Side-chain edits in a minibinder against KmtR

The target is the HTH-type transcriptional regulator KmtR.

Target sequence: MHESIPGFAMPPDGEVRRAADSLRMLADPTRIKILWALLQGESSVACLADLVGAAPTAVSQHLAKLRLAGLVENRREGTYIYYTVEDPTVRSVLERVLRHEPAGS

Starting binder sequence: SRLTAKDREALKELVDVFIDFGDTEMAERLMNDEDFALEALEKFKPPKVAEKFKEKVQAAGLEIADLDSPEGNAIMAEVLKEVLGLN

The predicted pose of the binder on its target:
């Protein structure tokens, strides 16, 4: 005898696939640091490189992939490019898995 | 040597990026040619990386799941060489 789940509906395949792709993109230590920094406020490549402790080229290549995956966006202000995280899923996931305590650690 | 300590740290990380993406010829050139390395460090243009990567990914028909594949990494290595003026 198998069990049933009353009211069950599987999300559409496209939504499930996008979720899997997003989680795959998050599974990188440098990307997690970049995204965590961006959740605290929008930042430039130079600022992120300093915060994460990585070369600007390494940060820029991660951002290019994250942007194509829809996890970050950029905006231009004069000669500067700033990156932001707009996906509330990224915030929810990272806040739960990282459990950051800046004032009580 | 005209490379500062900060330049050497940045260069080491750039070399490691090309090694990780399978472009050992570029990595060797960066390690062994100081003028080439200094020019690469001066020419970085972050806004062009994202746009060029997008263009090449679309032309190759890669999907998001393929961005970290060997093919996606080879495309990124080509983009970085173009942006840094290393060809």
């Amino acid at each position: 005898m198998h069990e049933s789940i009353p009211g069950f509906a599987m999300p559409p395949d496209g939504e499930v696939r996008r979720a899997a792709d997003s989680l795959r993109m998050l599974a990188d230590p440098t990307r997690i640091k970049i995204l965590w920094a961006l959740l605290q406020g929008e930042s430039s490549v130079a600022c992120l490189a300093d915060l994460v402790g990585a070369a600007p080229t390494a940060v820029s290549q991660h951002l290019a992939k994250l942007r194509l995956a829809g996890l970050v966006e950029n905006r231009r202000e004069g000669t500067y490019i700033y990156y932001t995280v707009e996906d509330p899923t990224v915030r929810s996931v990272l806040e739960r898995v990282l459990r950051h305590e800046p004032a009580g650690s | 040597s005209r490379l500062t300590a900060k330049d050497r740290e940045a260069l080491k990380e750039l070399v490691d990026v090309f090694i990780d993406f399978g472009d050992t010829e570029m990595a060797e050139r960066l390690m062994n040619d100081e003028d080439f390395a200094l020019e690469a460090l001066e020419k970085f243009k972050p806004p062009k990386v994202a746009e060029k990567f997008k263009e090449k990914v679309q032309a190759a028909g890669l999907e998001i799941a393929d961005l970290d594949s060997p093919e996606g990494n080879a495309i990124m290595a080509e983009v970085l060489k173009e942006v840094l003026g290393l060809n």

All structures and outcomes described here are computed predictions, not laboratory measurements.

1. Should the binder carry F21E, its predicted affinity for the target will rise. Phe21, in the binder's first helix, rests against target Gln61, whereas the glutamate finds no lasting partner. The benefit may be indirect, since binder Lys6 gains a salt bridge to target Asp50 and binder Glu13 now meets target Ala58. This candidate replaces the starting design as the running best.

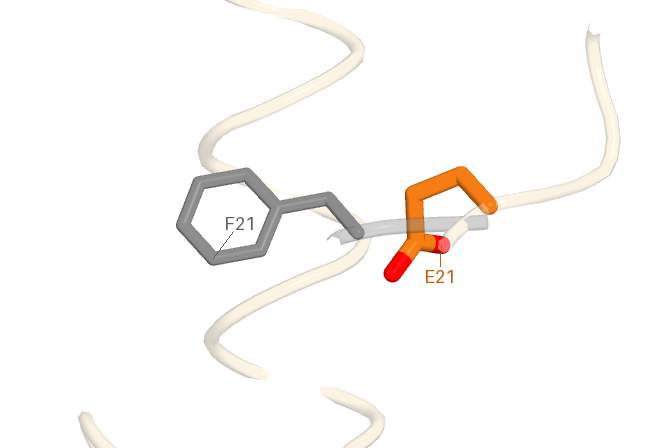
F21E with the old binder laid onto the new pose, the old side chain gray and the new orange; target residues, blue in close-ups, are too distant to appear here. The close-ups each come from a single predicted structure, whose polar contacts are dashed; some don't hold up in repeat predictions, and the text doesn't count them.

2. The A50S variant is predicted to bind less strongly than the running best. In the binder's fourth helix, serine keeps alanine's contact with target Ala64 and adds a hydrogen bond to target Arg67. That bond may not repay the cost of stripping water from the hydroxyl. Ala50 stays.

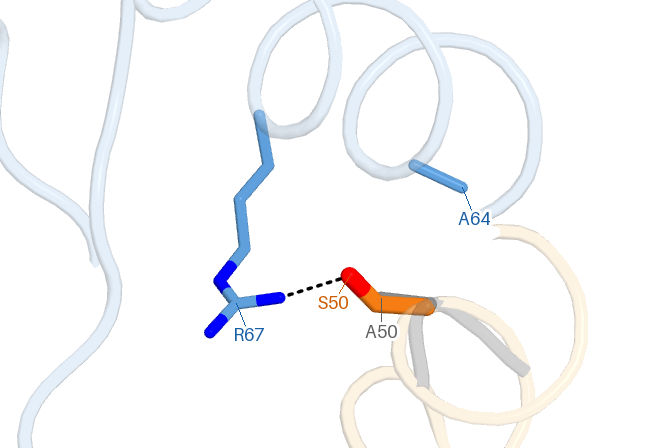
A50S beside target Ala64 and Arg67.

3. Binding with L14S is expected to worsen sharply. Leu14, in the binder's first helix, lies against target Thr57, and with serine the binder has no reliable placement. A small polar group probably cannot replace leucine's nonpolar bulk, so Leu14 is kept.

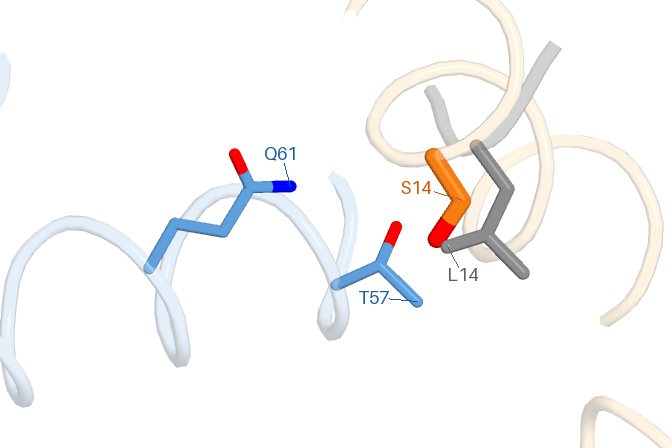
L14S laid onto the earlier design's pose, with target Thr57 and Gln61.

4. Should the binder carry F44S, its computed affinity will fall steeply. Phe44 reaches from a binder loop to cover target Thr57 and Ser60, but the serine variant yields no convincing complex. The broad ring seems to supply packing that a short side chain cannot, and it is retained.

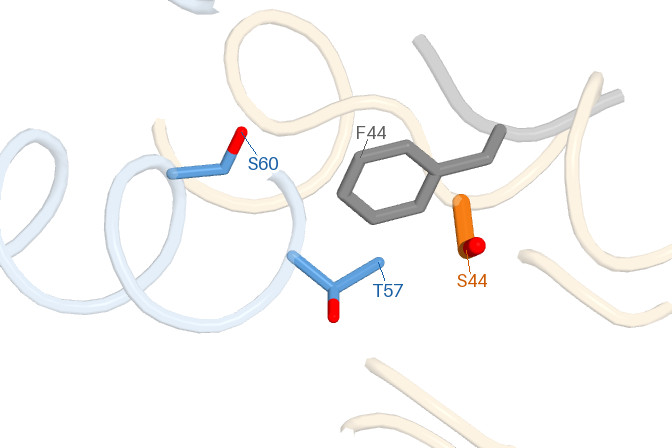
F44S laid onto the earlier design's pose, with target Thr57 and Ser60.

5. The A65R variant is predicted to bind about as strongly as the running best. Ala65, in a binder loop, only grazes target Asp21 and Arg24. Arginine brings a positive charge near target Arg17, a repulsion that water may soften at this margin of the interface. The edit is not carried forward.

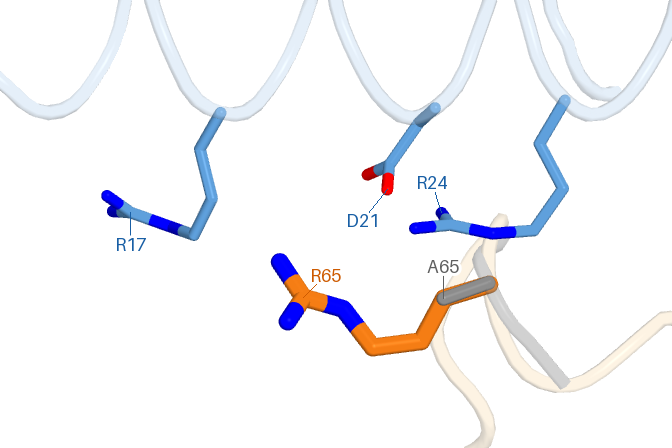
A65R with target Arg17, Asp21 and Arg24.

6. Modelled binding with A65S holds roughly level. Serine brushes target Asp21 and Arg24 as lightly as alanine does. Together with the arginine result, this suggests that the binder depends little on this side chain. The running best is unchanged.

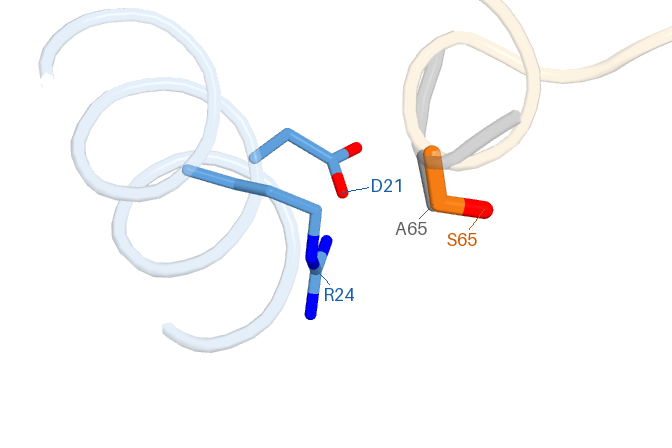
A65S near target Asp21 and Arg24.

7. Should the binder carry A10F, its predicted affinity will fall. Ala10, in the binder's first helix, has a backbone hydrogen bond with target Thr57. Phenylalanine instead presses against target Pro56 and Thr57, while binder Glu13 loses target Ala58 and binder Leu14 loses Thr57. The ring appears to wedge its neighbours away, and Ala10 stays.

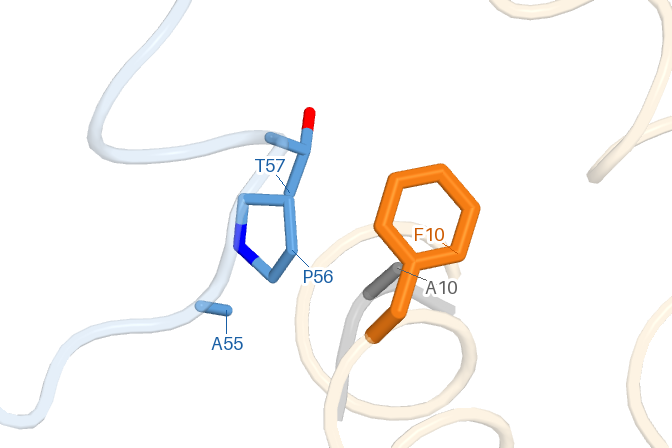
A10F with target Ala55, Pro56 and Thr57.

8. The L67H variant is expected to bind far less strongly. Leu67, in a binder loop, nestles among target Met25, Lys65 and Leu68 and makes a backbone hydrogen bond with that lysine. With histidine, no dependable binding arrangement emerges. Its flat, polar ring probably suits this largely nonpolar patch poorly, so leucine is retained.

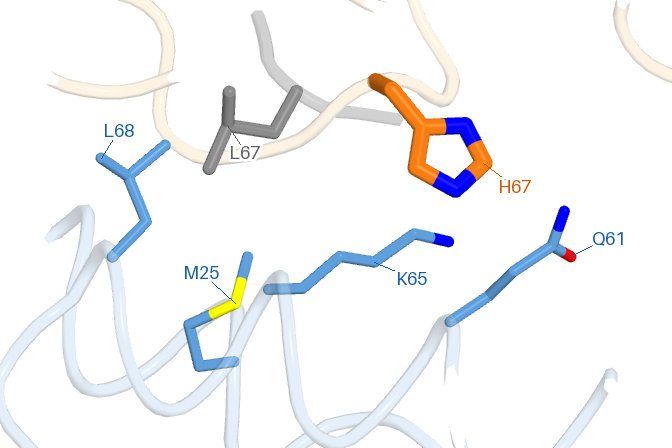
L67H with target Met25, Gln61, Lys65 and Leu68.

9. Predicted binding with E13F worsens. Glu13, in the binder's first helix, lies against target Ala55 and Ala58. Phenylalanine contacts target Val45 and Pro56 instead, and binder Leu14 parts from target Thr57. The new hydrophobic contacts may come at the expense of the helix's fit. Glu13 is kept.

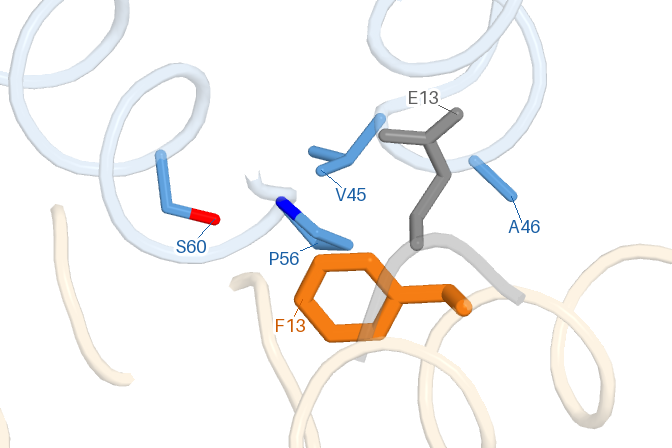
E13F with the old binder laid onto the new pose, showing target Val45, Ala46, Pro56 and Ser60.

10. Should the binder carry F53Y, its computed affinity will hold about steady. Either ring, projecting from the binder's fourth helix, sits against target Ala64, Lys65 and Leu68. The added hydroxyl apparently fits without contributing anything, and the running best keeps Phe53.

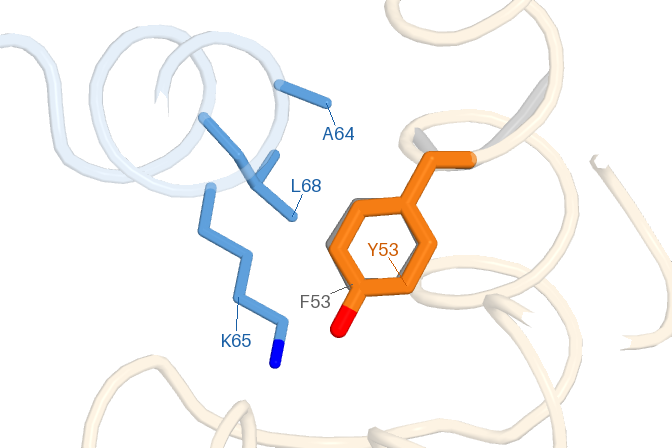
F53Y beside target Ala64, Lys65 and Leu68.

11. The K54L variant is predicted to bind much less strongly. Lys54, in the binder's fourth helix, leans on target Leu68 near the positively charged target Arg67. Leucine might seem well suited to that spot, yet the variant cannot be placed on the target with any certainty. The contacts do not explain the loss. Lys54 stays.

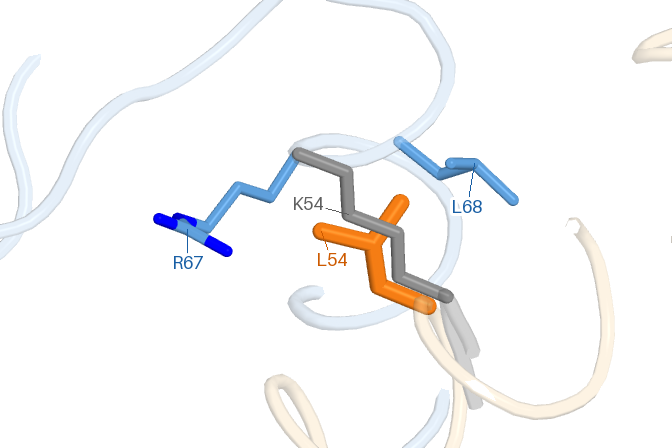
K54L with target Arg67 and Leu68.

12. Modelled binding with P47Y improves greatly. Pro47, in the binder's fourth helix, touches target Ile81, whereas tyrosine spans target Arg76, Thr79 and Ile81. The larger ring probably covers strand and loop surface beyond proline's reach. Elsewhere, binder Glu13 gains hydrogen bonds to target Thr57 and Gln61, although binder Ala50 leaves target Ala64. This candidate, carrying F21E and P47Y, becomes the running best.

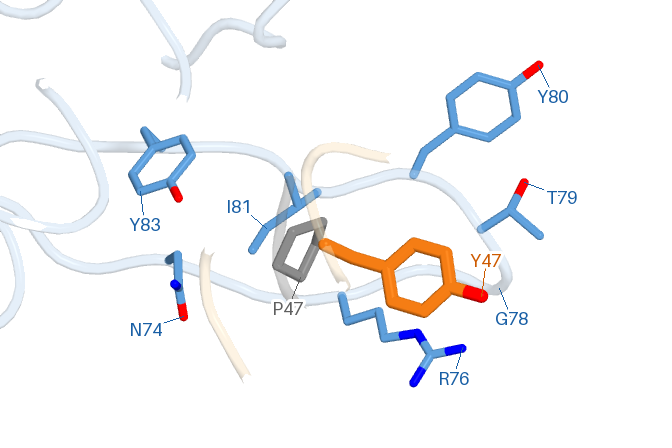
P47Y among target residues including Arg76, Thr79 and Ile81.

13. Should the binder carry E13L, its predicted affinity will fall sharply. Binder Glu13 now contacts target Ala55, Thr57 and Ala58 and hydrogen-bonds to Thr57 and Gln61. Leucine's side chain cannot form such bonds and has no settled contact. The binder shifts toward target Arg76 and Thr79, losing its Lys6 salt bridge to target Asp50. As with E13F, a hydrophobic replacement seems to unseat the first helix, so Glu13 remains.

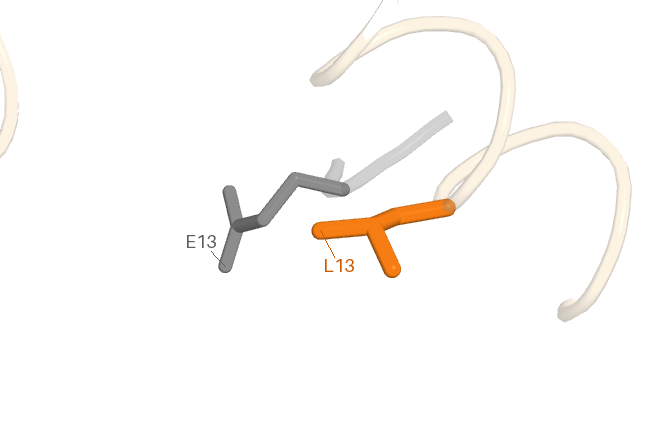
E13L with the old binder laid onto the new pose and no target residue near enough to draw.

14. The P46K variant is expected to bind less strongly. In the binder's fourth helix, lysine touches target Val45 just as proline does, but the binder moves. Its Phe18 meets target Arg76, Gly78 and Thr79, while its Lys6 loses target Asp50 and its Glu13 loses target Thr57. Proline's rigid backbone may help set the binder's orientation, and it is kept.

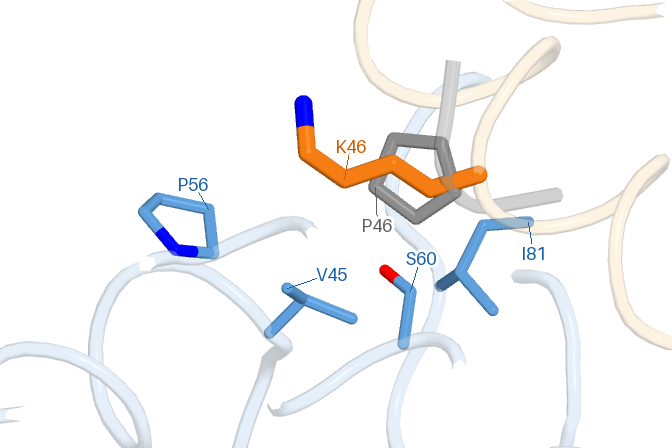
P46K with target Val45, Pro56, Ser60 and Ile81.

15. Computed binding with F44A worsens greatly. Binder Phe44 here covers target Pro56, Thr57 and Ser60, while alanine makes no persistent contact. The binder slides toward target Gly78 and Thr79, giving up its salt bridge to Asp50 and hydrogen bond to Thr57. Alanine and serine both fare badly, which points to lost ring surface more than to polarity. Phe44 stays.

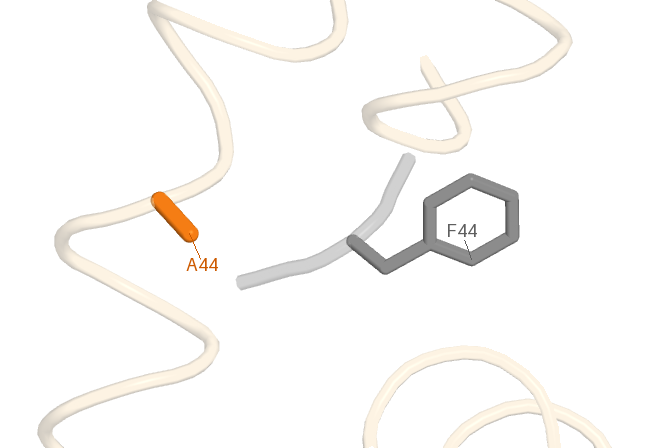
F44A with the old binder laid onto the new pose and no target residue close enough to show.

16. Should the binder carry F53W, its predicted affinity will drop steeply. Binder Phe53 fits against target Ala64, Lys65 and Leu68, but tryptophan gives no trustworthy complex. Since tyrosine is tolerated, the wider double ring is probably the wrong shape for the space. The edit is dropped.

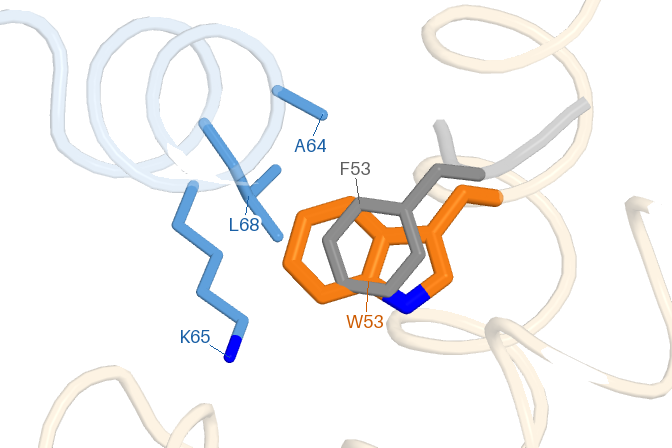
F53W with target Ala64, Lys65 and Leu68.

The best design overall is candidate 12, which carries F21E and P47Y. Its interface is modelled with confidence, and it is predicted to bind far more strongly than the starting design.

Final binder sequence: SRLTAKDREALKELVDVFIDEGDTEMAERLMNDEDFALEALEKFKPYKVAEKFKEKVQAAGLEIADLDSPEGNAIMAEVLKEVLGLN

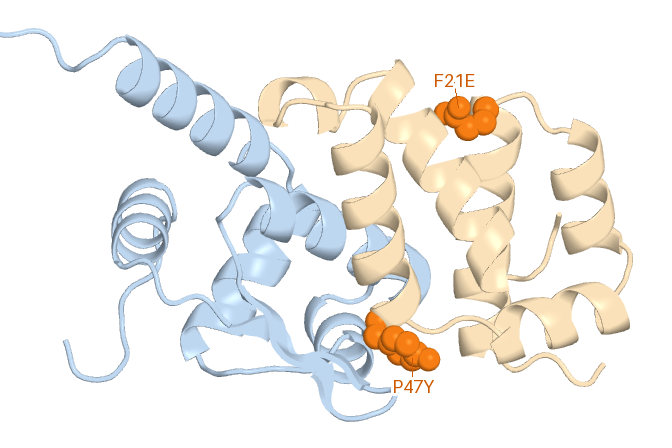
The whole final complex, with the target pale blue, the binder pale orange and side chains that differ from the start as orange spheres.

Against KmtR, the predictions favor closely fitted nonpolar side chains around target Lys65 and Leu68: leucine at binder position 67 and phenylalanine or tyrosine at 53. Lysine is preferred to leucine at 54, for unclear reasons. Binder Asp68 forms salt bridges with target Arg31 and Lys65, and binder Asn73 hydrogen-bonds to Lys65, though no edit tests either.

Around target Thr57, the predictions favor a binder with phenylalanine at 44, leucine at 14, a hydrogen-bonding glutamate at 13 and a small alanine at 10. The largest gain comes from tyrosine at 47, lying across target Arg76, Thr79 and Ile81. Proline at 46, alanine at 50 and glutamate at 21 are also preferred to the alternatives tried, while 65 is tolerant. The binder edits most disfavored are those that shrink 14 or 44, or that put leucine at 13 or 54, histidine at 67 or tryptophan at 53.